Redesigning an antibody against a helix-turn-helix regulator

The target is a helix-turn-helix transcriptional regulator from Coprobacillaceae, possibly a single domain of it: MSSKKLPLITLRKTRLKNNLRQKDIAYVLGCTTQYYSQLERGINVLSYDYATRLALMFNTTPDELFFEEYKKVYIKM

The starting binder is an antibody Fv, numbered sequentially along each chain: VH: QVQLKESGPGLVAPSQSLSITCTVSGLSLSPYVDNWVRQPPGKGLEWLGMIAENGYKAYNSTLKSRLSISKDNSKSQIFLKMNSLQTIDDARYYCVRTDLDNGVFEYWGQGTLVTVSA VL: QAVVTQESALTTSPGETVTLTCRSSTGAVTDGNYANWVQEKPDHLFTGLIGATSNRAPGVPARFSGSLIGDKAALTITGAQTEDEAIYFCALLLNGQQVFGGGTKLTVL

Folding the sequences together gives this model.
């Protein structure tokens, strides 16, 4: 269950579209920039709490923000 | 240079609503978050809530049911609405801009005094 | 509701080093709490000093520094000056909310 297995590509693209740095999102979430970077890169497991808060931050749903990446795990299994 | 100025009603009757406008002049070169903070007479600071550039909001959970924060980017204005005011809401109300590069509550308005009385 | 605690008052002298602290009821203060330090002088003159634990705002004198000491955030004034007599508030980002401490009244005699 190690690092790099699920980079959160849609999250990264959404952040960049909004012209935001990782540190900007980390501030709003109340976590370190390093921790947020690890979420985006799939190193840390995304909790549903963080998934919901990030989706709210970008005015979307967890499904729209994360489902594409997560379904790859189930399809390959 | 970023400057903030609050405009509010001064006096509010008990149980009525408060509306304060923060007008921002000058350009922020960094991403920012705008905050509402109050200071009751002779007391400390209380954070009320914030609004990010993209409209994401967070509120002081003890006051959330009475608060609404919004903004109009085209007019460089941030709005605070608070319902059901009582005398415990007497305070000087401030808008404050956090610069996300340094994380500092860097730019403060002069504040506007709000008194709740009959 | 989380509580942020500061010393009520501290006294120092010009040229001395003084450290103000900022404690959270929820646990140890970390960089993820984005400790903030604000100075209040008469009449309601607020100056943001430090954000994100240690970042000094432009124009803030270098004698002001921010850090984590043990489980607390700290503001250190190295070589205090008489004009540093003020009330100092800290704020911590706790569970998505900013929580101010009660403020420390610093007297410089």
């Amino acid at each position: 269950m190690s690092s790099k297995k699920l980079p959160l590509i849609t999250l990264r693209k959404t952040r960049l579209k909004n012209n935001l740095r990782q540190k900007d999102i980390a501030y709003v979430l109340g976590c370190t920039t390093q921790y947020y970077s690890q979420l985006e890169r799939g190193i840390n497991v995304l909790s549903y709490d963080y998934a919901t808060r990030l989706a709210l931050m970008f005015n979307t749903t967890p499904d729209e923000l994360f489902f594409e990446e997560y379904k790859k795990v189930y399809i390959k299994m | 240079q970023v400057q903030l100025k609050e405009s509010g009603p001064g006096l509010v009757a008990p149980s009525q609503s408060l509306s304060i406008t923060c007008t921002v002049s000058g350009l922020s070169l960094s991403p920012y978050v705008d905050n509402w903070v109050r200071q009751p007479p002779g007391k400390g600071l209380e954070w009320l809530g914030m609004i990010a550039e993209n409209g994401y909001k967070a509120y002081n959970s003890t006051l959330k049911s009475r608060l609404s924060i919004s903004k109009d980017n085209s007019k460089s204005q941030i709005f605070l609405k608070m319902n059901s005011l009582q005398t415990i809401d007497d305070a000087r109300y401030y808008c404050v801009r956090t610069d996300l590069d340094n994380g500092v509550f860097e730019y403060w308005g002069q504040g506007t005094l709000v008194t709740v009385s009959a | 509701q989380a509580v942020v605690t500061q010393e009520s008052a501290l006294t120092t002298s010009p040229g001395e080093t003084v450290t103000l602290t900022c404690r959270s009821s929820t646990g140890a203060v970390t960089d993820g709490n984005y400790a903030n330090w604000v100075q209040e002088k008469p009449d309601h003159l607020f100056t943001g000093l430090i954000g994100a634990t240690s970042n000094r705002a432009p124009g803030v004198p270098a004698r002001f520094s921010g850090s984590l000491i043990g489980d607390k955030a700290a503001l250190t004034i190295t070589g205090a000056q008489t004009e540093d007599e003020a009330i100092y508030f800290c704020a911590l980002l706790l569970n998505g909310q900013q929580v101010f401490g009660g403020g420390t009244k610093l007297t410089v005699l």

The site spans the target's N18 to T33 region, part helix and part loop, plus a helical patch at L56 to F58. Residues labelled heavy or light belong to the antibody, and all others to the target. Every structure and binding outcome here is an in silico prediction, not a measurement. Each step mutates the parent, meaning the best design so far.

Step 1 makes heavy T98I and light G32S. The threonine grazes Y27, and the glycine brushes G30, C31 and T32. Predicted binding is worse than the parent's. The variant has no reliable pose, so contacts cannot say which mutation is responsible.

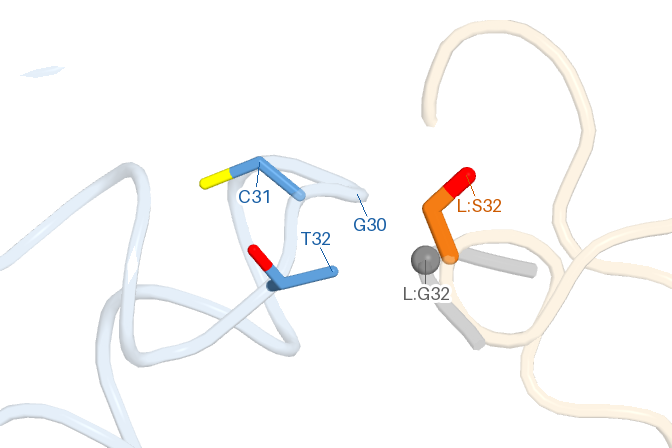
Light G32S beside target G30, C31 and T32, with old side chains gray, new ones orange and target residues blue. Dashes in these pictures mark polar contacts in a single prediction; a bond that most other predictions lack is treated as absent in the text.

Step 2 combines light G32S, Y34I and L93V. Beside the glycine, light Y34 packs against A26, Y27, G30 and C31 and hydrogen bonds to the C31 backbone, while light L93 rests on G30. Modelled affinity is far lower, with no dependable pose. Isoleucine lacks tyrosine's ring and hydroxyl, a plausible cost.

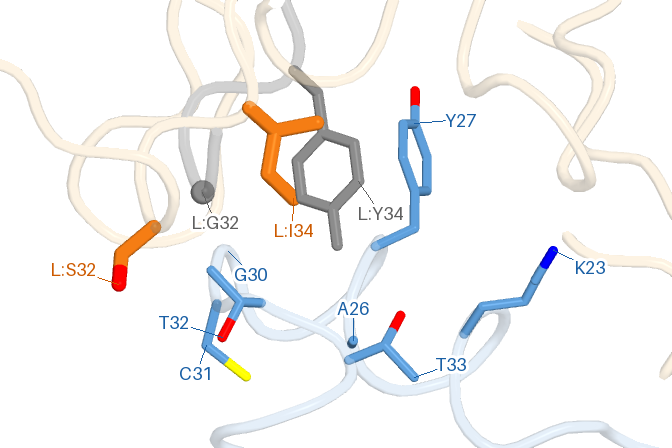
Light Y34I and G32S near target A26, Y27, G30 and C31.

Step 3 tries heavy L100Y with light Y34W and Q98Y. The CDR-H3 leucine lies against D24 and Y27, light Y34 covers the loop at C31, and light Q98 hydrogen bonds to Y27. The expected result is much weaker binding. No convincing pose emerges, perhaps because three larger side chains crowd Y27.

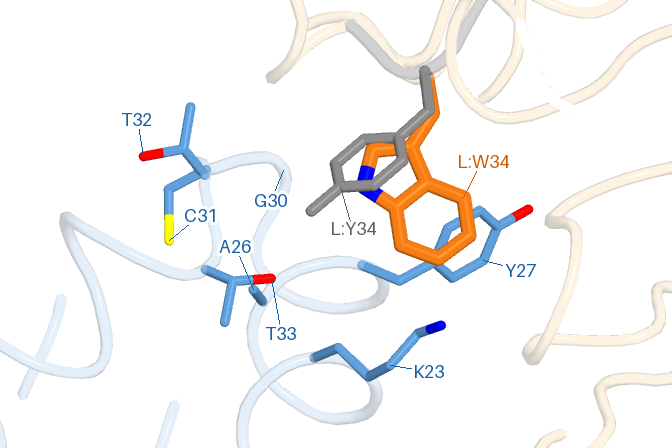
Light Y34W, laid onto the parent's pose, near target Y27, G30 and C31.

Step 4 pairs heavy Y56K with heavy T98I. The CDR-H2 tyrosine packs on V28, L56 and M57, and the threonine just reaches Y27. Computed binding deteriorates sharply, and the pose is uncertain. A charged lysine probably covers that hydrophobic patch poorly, though heavy T98I may contribute.

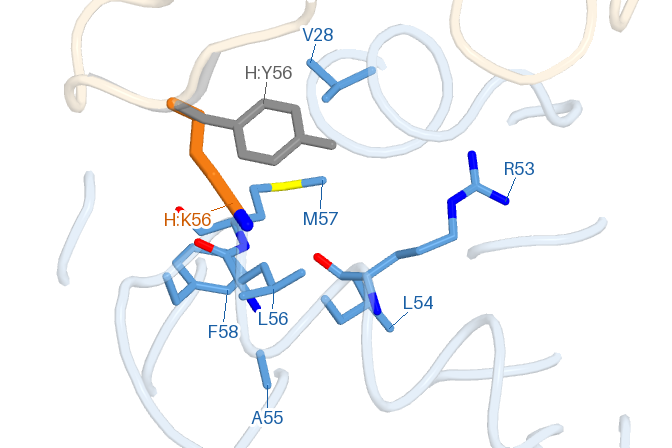
Heavy Y56K, laid onto the parent's pose, near target V28, L56 and M57.

Step 5 makes heavy L100H and light G96W, replacing the leucine on D24 and Y27 and a glycine that skims R53. The parent is predicted to be much the better binder. With no trustworthy pose, histidine's polarity and tryptophan's bulk both remain suspects.

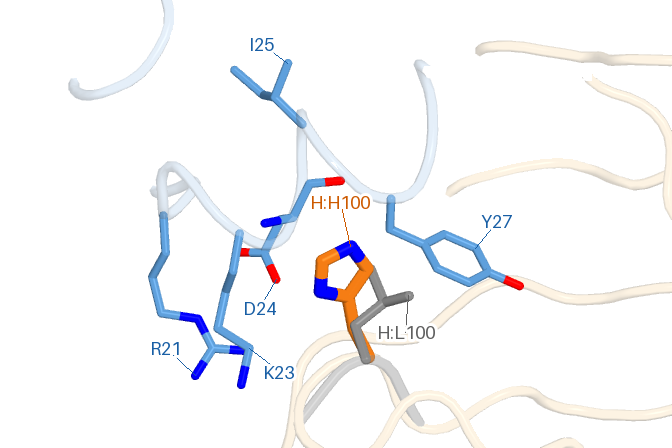
Heavy L100H, laid onto the parent's pose, near target D24 and Y27.

Step 6 tries heavy L100S and light Q98I, where leucine packs on D24 and Y27 and glutamine hydrogen bonds to Y27. Predicted binding falls far below the parent's. The pose is unresolved, but serine's short reach and isoleucine's lack of a polar group could both leave Y27 less well held.

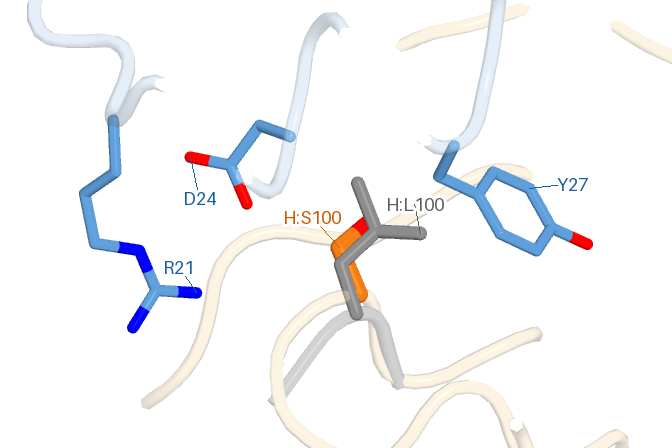
Heavy L100S, laid onto the parent's pose, near target R21, D24 and Y27.

Step 7 combines heavy Y56N, heavy D101N and light Y34L. The tyrosines cover the M57 patch and the C31 loop, while the aspartate forms a salt bridge with R21 and a backbone hydrogen bond to K23. Modelled affinity is much lower, without a settled pose. Removing two rings and a charge at once likely strips away too much.

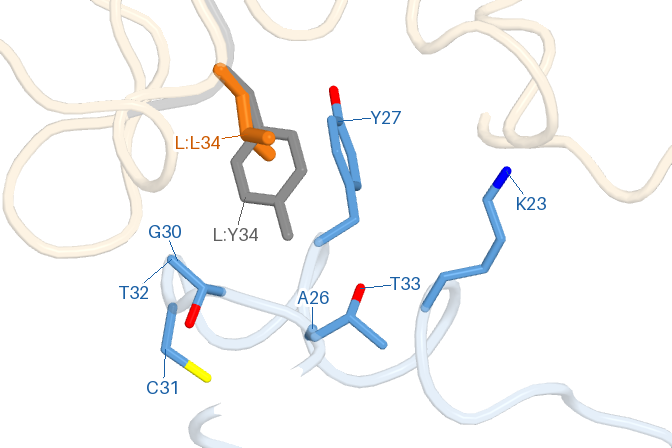
Light Y34L, laid onto the parent's pose, near target Y27, G30 and C31.

Step 8 makes heavy V33I and G103I. The CDR-H1 valine only grazes Y27, and the CDR-H3 glycine has no lasting contact. The expected result is tighter binding, and this becomes the parent. Both isoleucines pack on Y27, as light L93 now does, while heavy P31 leaves D24. Extra hydrophobic surface probably buries the ring better, though the credit cannot be divided.

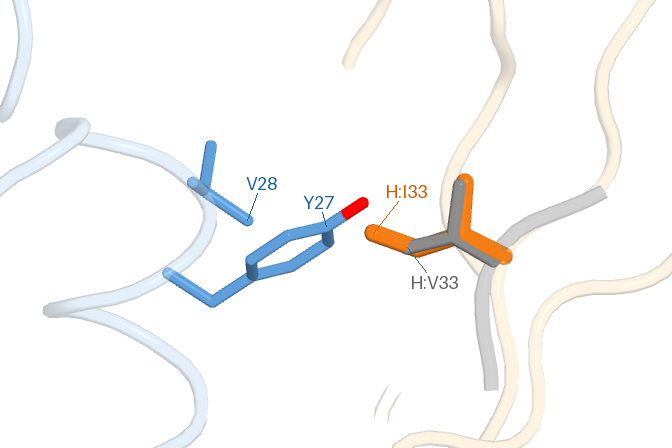
Heavy V33I beside target Y27 and V28.

Step 9 pairs heavy T98S, at the edge of Y27, with heavy D101L, at the salt bridge to R21. Computed binding drops steeply. There is no reliable pose, but leucine cannot answer arginine's charge, which may explain the loss.

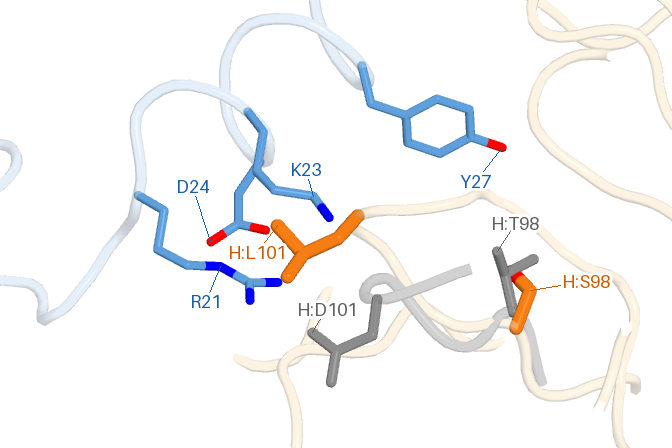
Heavy D101L and T98S, laid onto the parent's pose, near target R21, K23 and Y27.

Step 10 tries heavy L100M and light Q98R, again replacing the leucine on D24 and Y27 and the glutamine bonded to Y27. The predicted better binder is the parent. Both new residues pack on Y27, with methionine's backbone bonding to R21 and arginine bonding to the Y27 backbone. However, heavy D101 loses R21 and K23, and light Y34 trades its C31 hydrogen bond for one to T33. These losses seem to outweigh new packing by heavy M50 on V28 and heavy Y56 on R53.

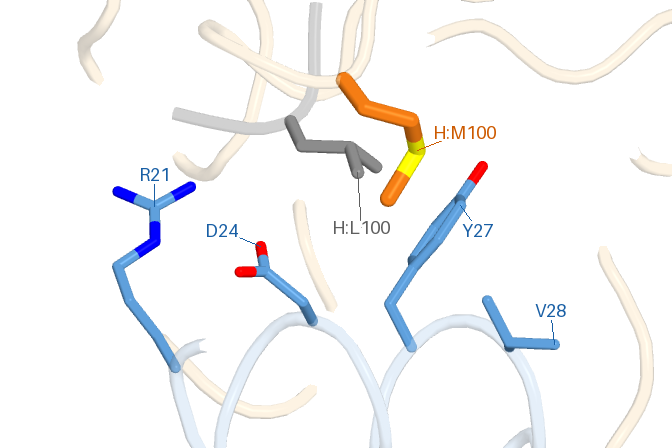
Heavy L100M beside target R21, D24 and Y27.

Step 11 combines heavy A52I with light G32S. The alanine has no steady contact, and the glycine skims G30 to T32. Predicted binding is better than the parent's, so both are carried forward. Serine packs on C31 in place of light Y34, isoleucine just reaches L20 and V28, and heavy N54 gains a hydrogen bond to N18, perhaps because CDR-H2 sits better. Light G32S also featured in steps 1 and 2, so its companions or background evidently matter.

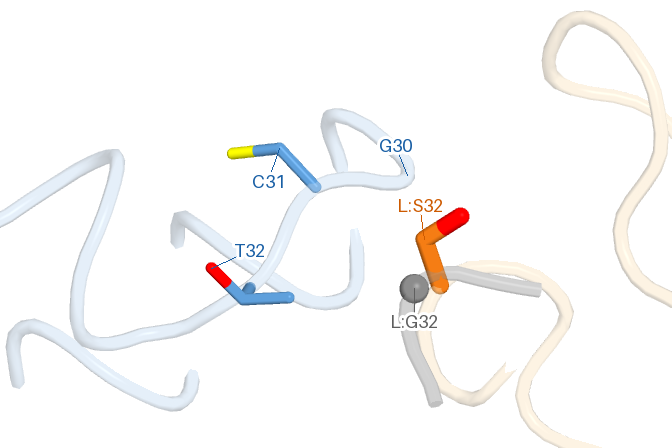
Light G32S beside target G30, C31 and T32.

Step 12 makes heavy D101E and F105M. The aspartate holds R21 and K23, and the phenylalanine brushes Y27. Modelled affinity is far lower. Glutamate keeps both interactions, methionine has no steady contact, and light Y34 regains its packing on C31. These contacts do not explain so large a drop.

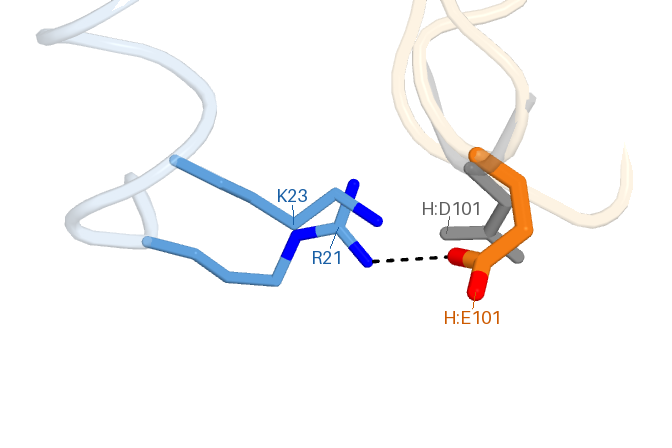
Heavy D101E beside target R21 and K23.

Step 13 pairs heavy L100Y with the reversion light S32G. The leucine packs on D24 and Y27, its backbone now bonding to R21 and K23, and the serine rests on C31. Much weaker binding is expected, and no firm pose emerges. Since glycine was compatible with a pose in earlier parents, tyrosine's bulk is the likelier problem.

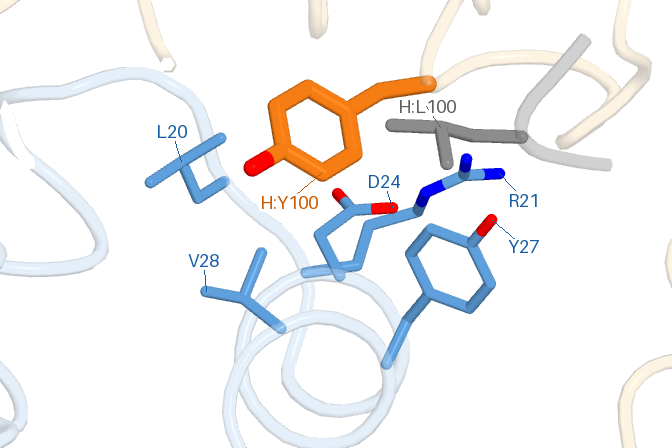
Heavy L100Y near target R21, D24 and Y27.

Step 14 tries heavy Y56D, at the V28, L56 and M57 patch, and heavy I103L, against Y27. Computed binding deteriorates badly, leaving no dependable pose. As with lysine and asparagine, a polar replacement probably suits the patch poorly, although leucine's different branching could also matter.

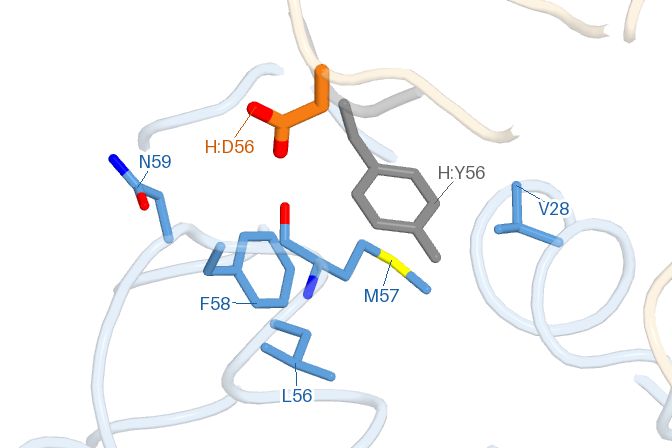
Heavy Y56D, laid onto the parent's pose, near target V28, L56 and M57.

Step 15 combines heavy F105Y with light T53A and Q98H. The phenylalanine grazes Y27, the threonine has no steady contact, and the glutamine hydrogen bonds to Y27. The variant is the better predicted binder and becomes the parent. Histidine packs on Y27 and light Y34 returns to packing on C31, while the new tyrosine and alanine stay peripheral. A compact ring may suit Y27 better than the hydrogen bond did, but no mutation is isolated.

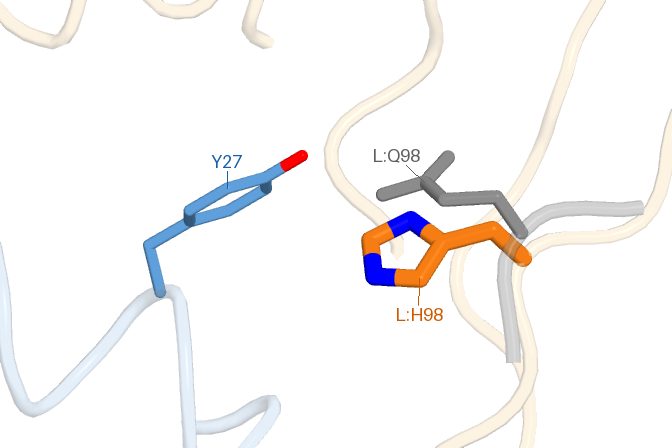
Light Q98H beside target Y27.

Step 16 makes heavy L100Q and light S32Y, replacing the leucine on D24 and Y27 and the serine on C31. Predicted binding is worse than the parent's. Glutamine keeps the backbone bonds and Y27 packing and hydrogen bonds to D24, tyrosine packs on C31, and heavy N54 adds packing on N18. The contacts offer no clear explanation, though burying a polar amide may be costly.

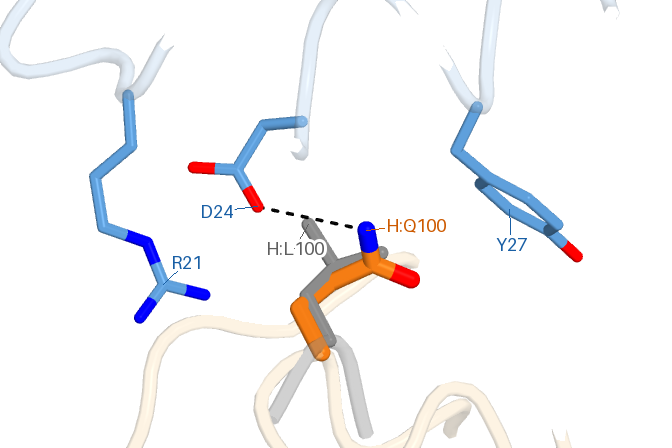
Heavy L100Q beside target R21, D24 and Y27.

Step 17 tries heavy I52V, heavy N54E and light S32Q. The isoleucine brushes L20, V28 and M57, the asparagine hydrogen bonds to N18 and the M57 backbone, and the serine packs on C31. Modelled affinity is far lower. Valine packs on V28 and glutamine moves to T32, but glutamate makes no steady contact, and it cannot donate hydrogen bonds as asparagine does. Heavy D101 also loses its salt bridge and heavy L100 its bond to K23. New contacts elsewhere apparently fail to compensate.

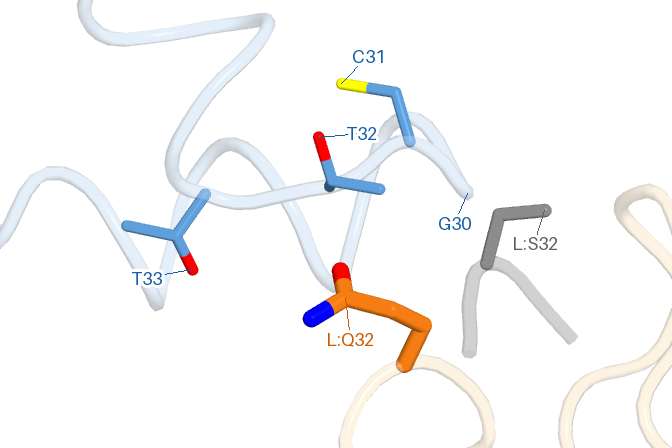
Light S32Q beside target G30, C31, T32 and T33.

The best design comes from step 15 and carries heavy V33I, A52I, G103I and F105Y with light G32S, T53A and Q98H. Its modelled interface is confident, and it is predicted to bind far better than the start: VH: QVQLKESGPGLVAPSQSLSITCTVSGLSLSPYIDNWVRQPPGKGLEWLGMIIENGYKAYNSTLKSRLSISKDNSKSQIFLKMNSLQTIDDARYYCVRTDLDNIVYEYWGQGTLVTVSA VL: QAVVTQESALTTSPGETVTLTCRSSTGAVTDSNYANWVQEKPDHLFTGLIGAASNRAPGVPARFSGSLIGDKAALTITGAQTEDEAIYFCALLLNGQHVFGGGTKLTVL

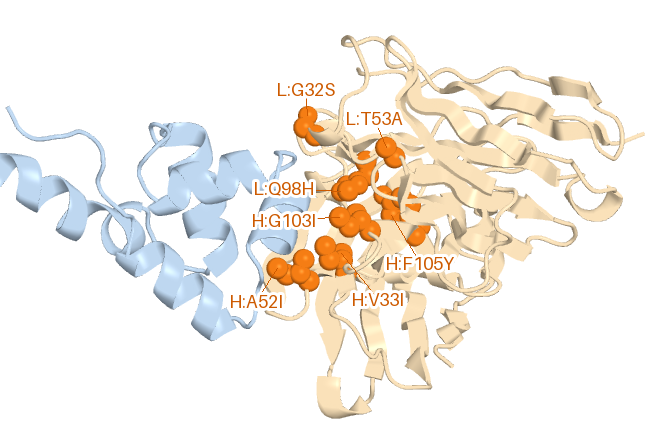
The final complex, with the target pale blue, the binder pale orange and side chains that differ from the start as orange spheres.

The predictions favor surrounding target Y27 with moderately sized side chains: heavy I33, L100 and I103, and light L93 and H98. Around that center, they favor aspartate at heavy 101 for R21, asparagine at heavy 54 for N18 and the M57 backbone, and tyrosine at heavy 56 over V28, L56 and M57. The G30 and C31 loop appears best served by tyrosine at light 34 and a small serine at light 32.

They argue against polar replacements for heavy Y56, exchanging heavy L100 or light Y34, and altering heavy D101, even to glutamate. Because every mutation came with others, these are patterns across variants rather than isolated effects. Overall, they favor adding packing where the antibody only grazes the target while preserving the existing polar contacts at R21, C31 and M57.